# Designing a minibinder for Triparma kinesin light chain

The target is kinesin light chain from Triparma, possibly a single domain of it.

Target sequence: MVGALGEENVVTLNTLNQLGTELKDNEELEEARKVLERCLAGREMVLGENHTQTLMTVDILGGVYQKLEDYEKALEYHESVEGD

Starting binder: SGRARRQYEEAAAFFRRVEAEQRRLGNPPPAIARRLRYVRYALEVLKQALKKAEAGEPDPGKIRRIAKRLLRLVARLRRLLAQ

Structure prediction before any mutation:
């Protein structure tokens, strides 16, 4: 059990990732950031930090920060994907 | 601060040369494209930190960290290009 709350399942996390990606592509960047950060937290909890799907969300979130011109954050997220 | 400005200028010149060569060759491989983006981001962060320092708001620790990070990213890009 994730804390005192129920677990977010993989299907819900996939939906959040897709929604965040669509929001990013529609230039709704602050909403995209919120959705993708929620998705990332859930994927880290359920799948782990190094899971392929978790790293995909990290990369997308880096792109959101790049569009927001927060290059420091964009770099942080994109570098974490490079784990090798 | 003079060192960091020099490091910025040298990395920016290298970045521009690599960008021009990759454009000449066509689409770069994904790994090279990705690392070019990282170098570009680090250059922008360092440029802004240096501008703030010139405007009277120096942050030497941030400048040192960003410059070190930039040099590491450049070294990785150089190694990849040597393959």

Every structure and binding effect described here is a computational prediction rather than a measurement.

## R69H

As a variant of the starting binder, R69H is predicted to be a weaker binder. The swap replaces an arginine in binder helix 3 with a shorter, mostly neutral histidine. Neither design docks reliably, so contacts cannot explain the drop.

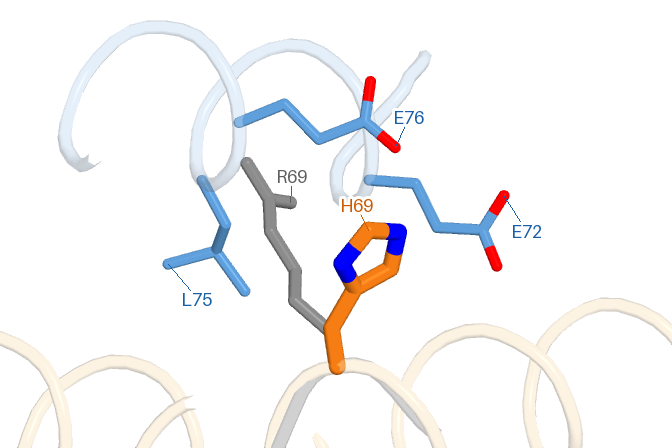
R69H near target E72, L75 and E76, with the old binder overlaid on the new pose (old side chain gray, new orange, target residues blue). Here and below, any dashes link polar atoms that lie close in one sampled model; the discussion ignores those that don't recur across predictions.

## R35K, E44Q and R76K

With R35K, E44Q and R76K, the binder is expected to bind less tightly. Two arginines become lysines and helix 2 loses a negative charge. The pose remains uncertain, and no single swap can be blamed.

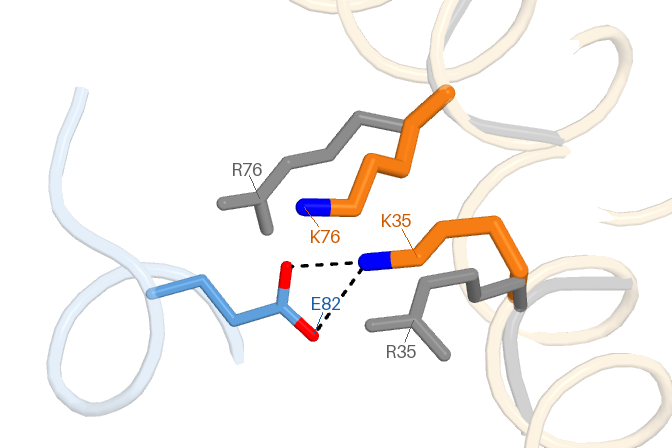
R35K and R76K near target E82, with the old binder overlaid on the new pose.

## E44K

Given E44K, the model would expect improved binding. A definite pose emerges, with the helix 2 lysine lying against target Y71. Reversing the charge plausibly suits this acidic target, while the lysine's hydrocarbon stem can cover part of the ring. This becomes the working design.

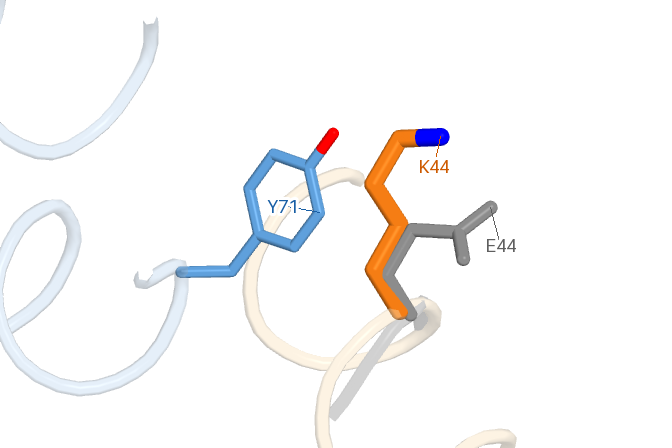
E44K beside target Y71.

## Y41L

As a variant of the working design, Y41L is a weaker binder in the prediction. The helix 2 tyrosine rests against target Q66, Y71, A74, L75 and H78, and hydrogen-bonds to H78. With leucine the pose becomes uncertain, suggesting that this design relies on the tyrosine's reach or hydroxyl.

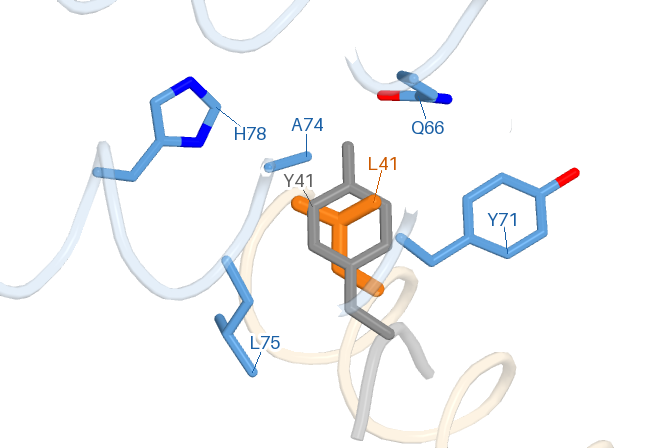
Y41L among target Q66, Y71, A74, L75 and H78.

## V45R

With V45R, the binder is expected to bind much less tightly. The helix 2 valine nestles against target Y71 and E72, whereas the arginine design has no dependable placement. The site probably lacks room for a long, charged side chain, despite the nearby glutamate.

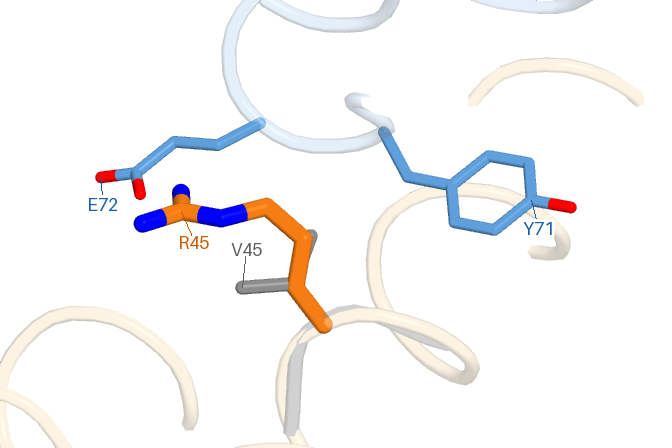
V45R near target Y71 and E72, overlaid on the earlier design's pose.

## L73H

Given L73H, the model would expect essentially unaltered binding. This helix 3 position trades contact with target L75 for contact and a hydrogen bond with E79. Meanwhile, binder R37 leaves target H78, binder Y38 leaves E79, and binder Y41 loses its hydrogen bond to H78. Gains and losses may cancel, and the swap is not kept.

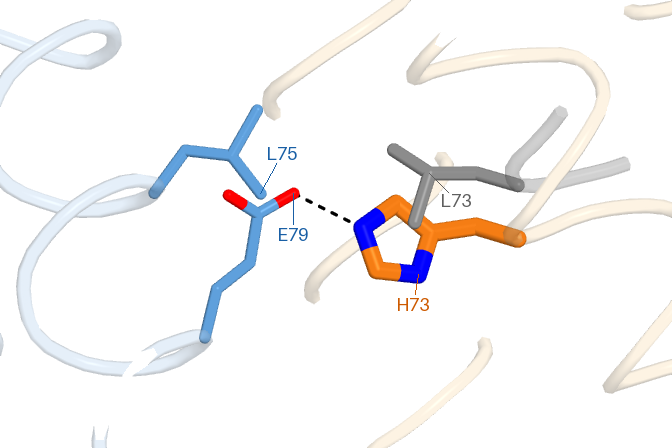
L73H beside target L75 and E79.

## R34K

As a variant of the working design, R34K is predicted to be about equally effective. The helix 2 lysine still touches target E82 but lacks the arginine's salt bridge, and binder R37 loses its bridge to target D59. These losses cost surprisingly little. The working design keeps arginine.

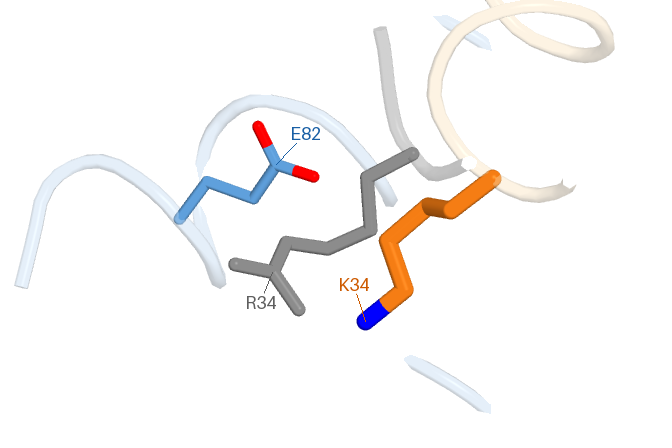
R34K beside target E82.

## R37F, A42E and R76N

With R37F, A42E and R76N, the binder is expected to bind far less tightly, and its pose is unresolved. Binder R37 bridges to target D59 and touches H78, while A42 grazes target L75 and R76 grazes target D84. Removing two positive charges and adding a negative one probably suits this acidic surface poorly, though the individual effects are inseparable.

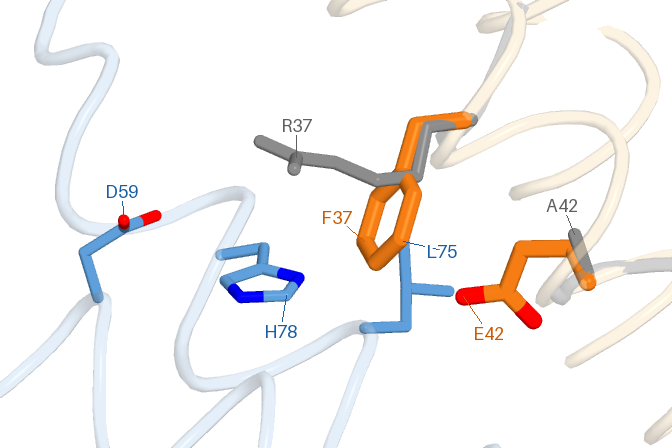
R37F and A42E near target D59, L75 and H78, overlaid on the earlier design's pose.

## R69Q

Given R69Q, the model would expect diminished binding. The arginine lies against target L75 and forms a salt bridge with E79. Glutamine is shorter and uncharged, and the model cannot settle on a pose, which suggests that the bridge helps position helix 3.

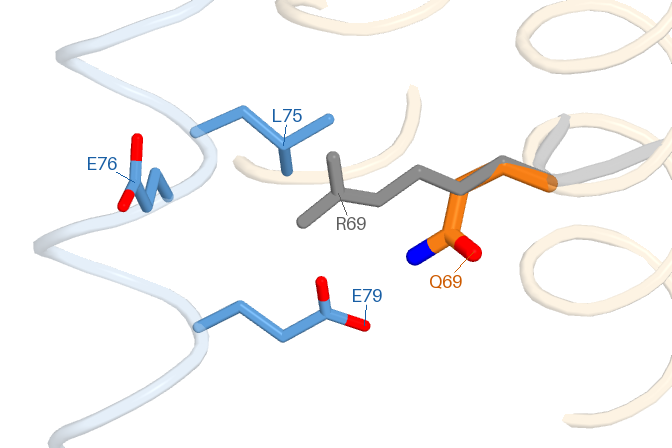
R69Q near target L75, E76 and E79, overlaid on the earlier design's pose.

## R35E

As a variant of the working design, R35E is predicted to bind more weakly. The helix 2 arginine contacts target E82 and pairs with its charge. Glutamate likely turns that attraction into repulsion, and docking becomes unreliable.

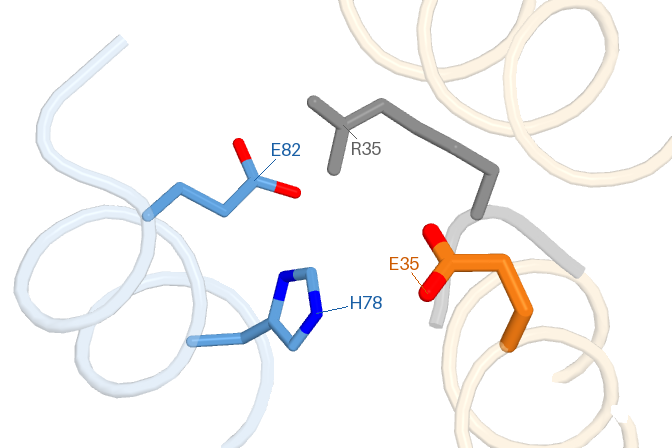
R35E near target H78 and E82.

## R37N, Y41L and L73H

With R37N, Y41L and L73H, the binder is expected to bind more tightly. Binder N37 hydrogen-bonds to target Q66, replacing the arginine's contacts with D59 and H78. Binder L41 loses H78 but keeps Q66, Y71, A74 and L75, and binder H73 bonds to target E79. Elsewhere, binder R34 sits less closely against target E82, and binder Y38 leaves L75 and E79.

Y41L alone is unfavorable and L73H alone is neutral, so the gain may come from R37N or from the combination. All three swaps enter the working design.

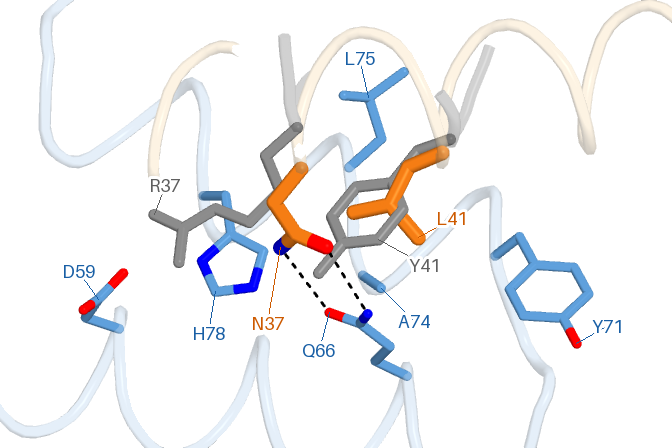
Y41L and R37N among target D59, Q66, Y71, A74, L75 and H78.

## Q48W

Given Q48W, the model would expect reduced binding. The helix 2 glutamine only brushes target Y71, and tryptophan finds no lasting contact. The added bulk gains nothing, but the contacts leave the penalty unexplained.

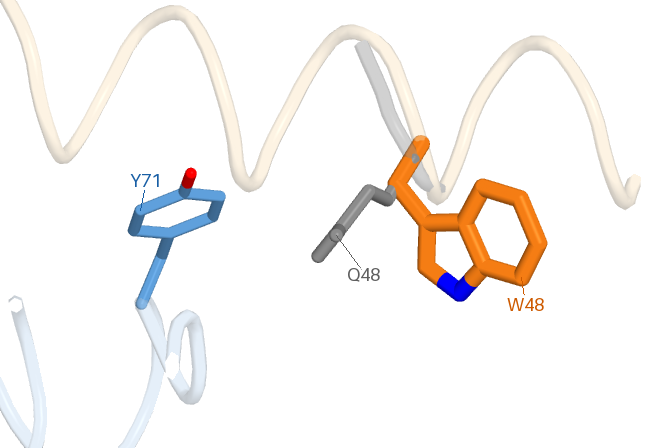
Q48W near target Y71.

## Y38R, L41I and Q48L

As a variant of the working design, the combination of Y38R, L41I and Q48L is a weaker predicted binder. On helix 2, R38 keeps the tyrosine's contacts with target H78 and E82, including the hydrogen bond to the H78 backbone, and adds a salt bridge to E82. Binder I41 and L48 keep their predecessors' partners. The contacts do not explain the decline, and an extra bridge evidently guarantees nothing.

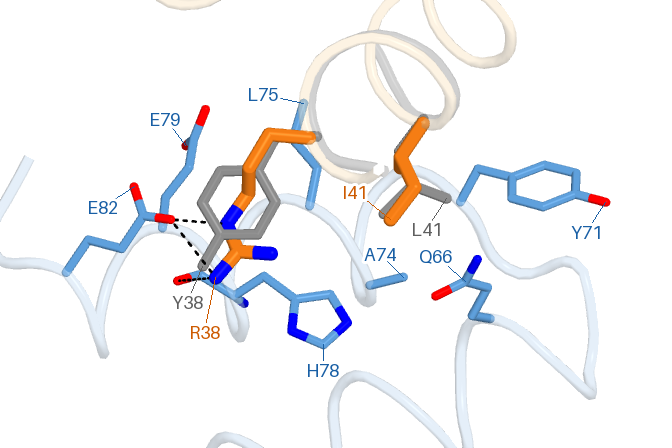
L41I and Y38R among target Q66, Y71, A74, L75, H78, E79 and E82.

## K62R

With K62R, the binder is expected to bind about as tightly. Both side chains form a salt bridge from helix 3 to target E72, so either positive residue seems to serve. Lysine stays.

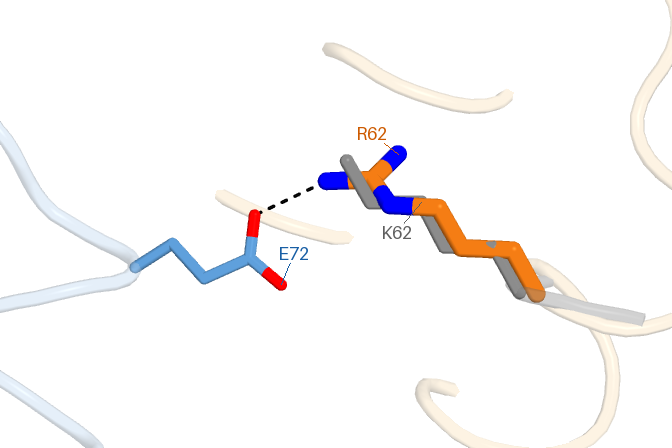
K62R beside target E72.

## R69H

Given R69H in the current working design, the model would expect greatly diminished binding. The arginine's salt bridge to target E79 gives way to an uncertain pose. As with glutamine, the likely problem is lost reach and charge.

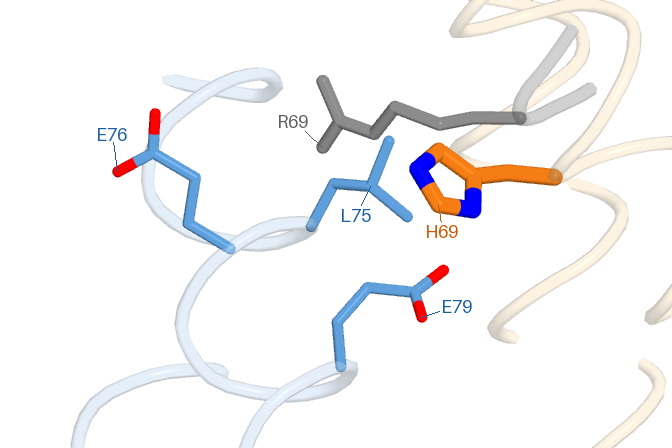
R69H near target L75, E76 and E79.

## Y38M

As a variant of the working design, Y38M is predicted to be a much stronger binder. Methionine gives up the tyrosine's contact with target E82 and its hydrogen bond to the H78 backbone, and lies against H78 and E79. Binder R34 now bonds to that backbone, and binder R76 gains a bridge to E82. The slimmer, flexible side chain may let these arginines settle into place. The swap is kept.

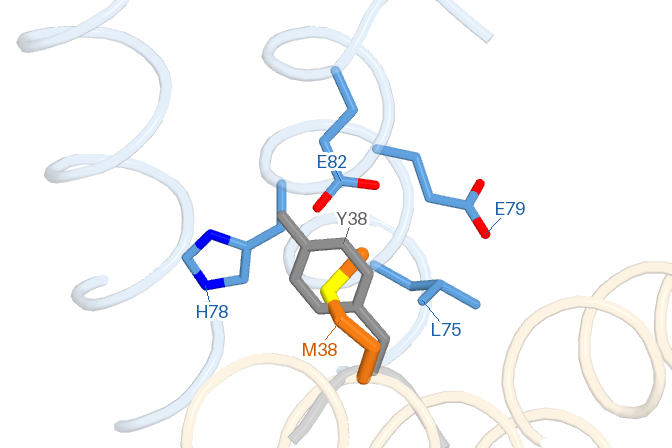
Y38M among target L75, H78, E79 and E82.

## R34E, N37D and Q48N

With R34E, N37D and Q48N, the binder is expected to bind far less tightly. Binder R34's bridges to target D59 and E82 and its bond to the H78 backbone vanish, leaving a glutamate near the like-charged E82. Binder D37 loses the bond to target Q66, while N48 still just skims target Y71. Binder V45 gains contact with target L75, but repulsion and lost bonds probably dominate. No swap is isolated here.

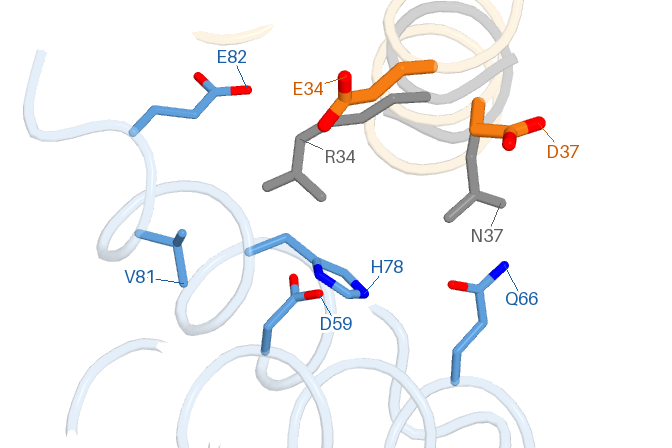
R34E and N37D near target D59, Q66, H78, V81 and E82.

## L41Y

Given L41Y, the model would expect sharply diminished binding. Tyrosine gains target H78 but loses Y71. Binder M38 picks up target E82, while binder R34 loses its bridge to D59 and binder N37 its bond to Q66. The ring favored earlier now seems to disturb its neighbors, so the preference here appears to depend on the surrounding residues.

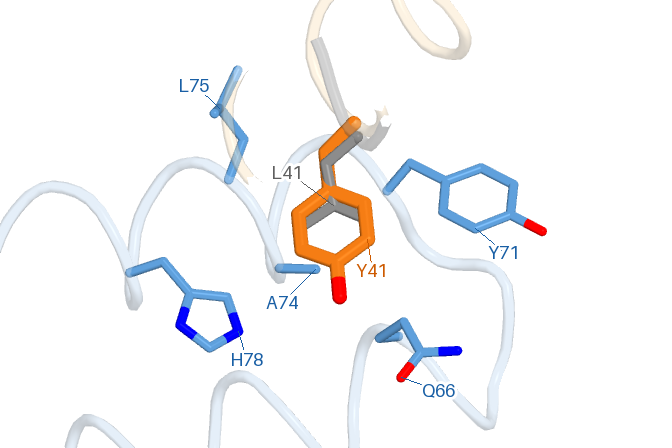
L41Y among target Q66, Y71, A74, L75 and H78.

## The resulting binder

The best design overall carries R37N, Y38M, Y41L, E44K and L73H. It has a confidently modelled interface and is predicted to bind far better than the starting binder.

Final binder: SGRARRQYEEAAAFFRRVEAEQRRLGNPPPAIARRLNMVRLALKVLKQALKKAEAGEPDPGKIRRIAKRLLRHVARLRRLLAQ

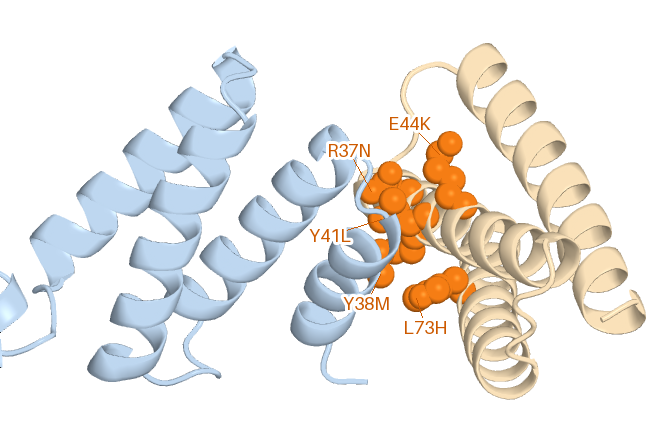
The final complex, with the target pale blue, the binder pale orange and side chains that differ from the start as orange spheres.

## What the target wants

The predictions favor a compact nonpolar patch on binder helix 2. Binder L41 covers target Q66, Y71, A74 and L75, V45 fits against Y71 and E72, and the flexible M38 lies on H78 and E79. Leucine at 41 is favored in the company of N37 and H73, which hydrogen-bond to target Q66 and E79 respectively.

Around this patch, the predictions favor positive side chains. Binder R34 pairs with target D59 and E82, R35 with E82, R69 with E79, and R76 with E82 and D84. Lysine at 44 lies against target Y71, and either lysine or arginine at 62 meets target E72. Arginine at 69 has consistent support, while the bridges from 34 and 76 are less directly tested.

The predictions disfavor glutamate at binder positions 35 and 44, and probably added acids at 34, 37 and 42, which appear only in combinations. They also argue against arginine at 45, tryptophan at 48, histidine or glutamine at 69, and tyrosine at 38 or 41 once the other final residues are in place.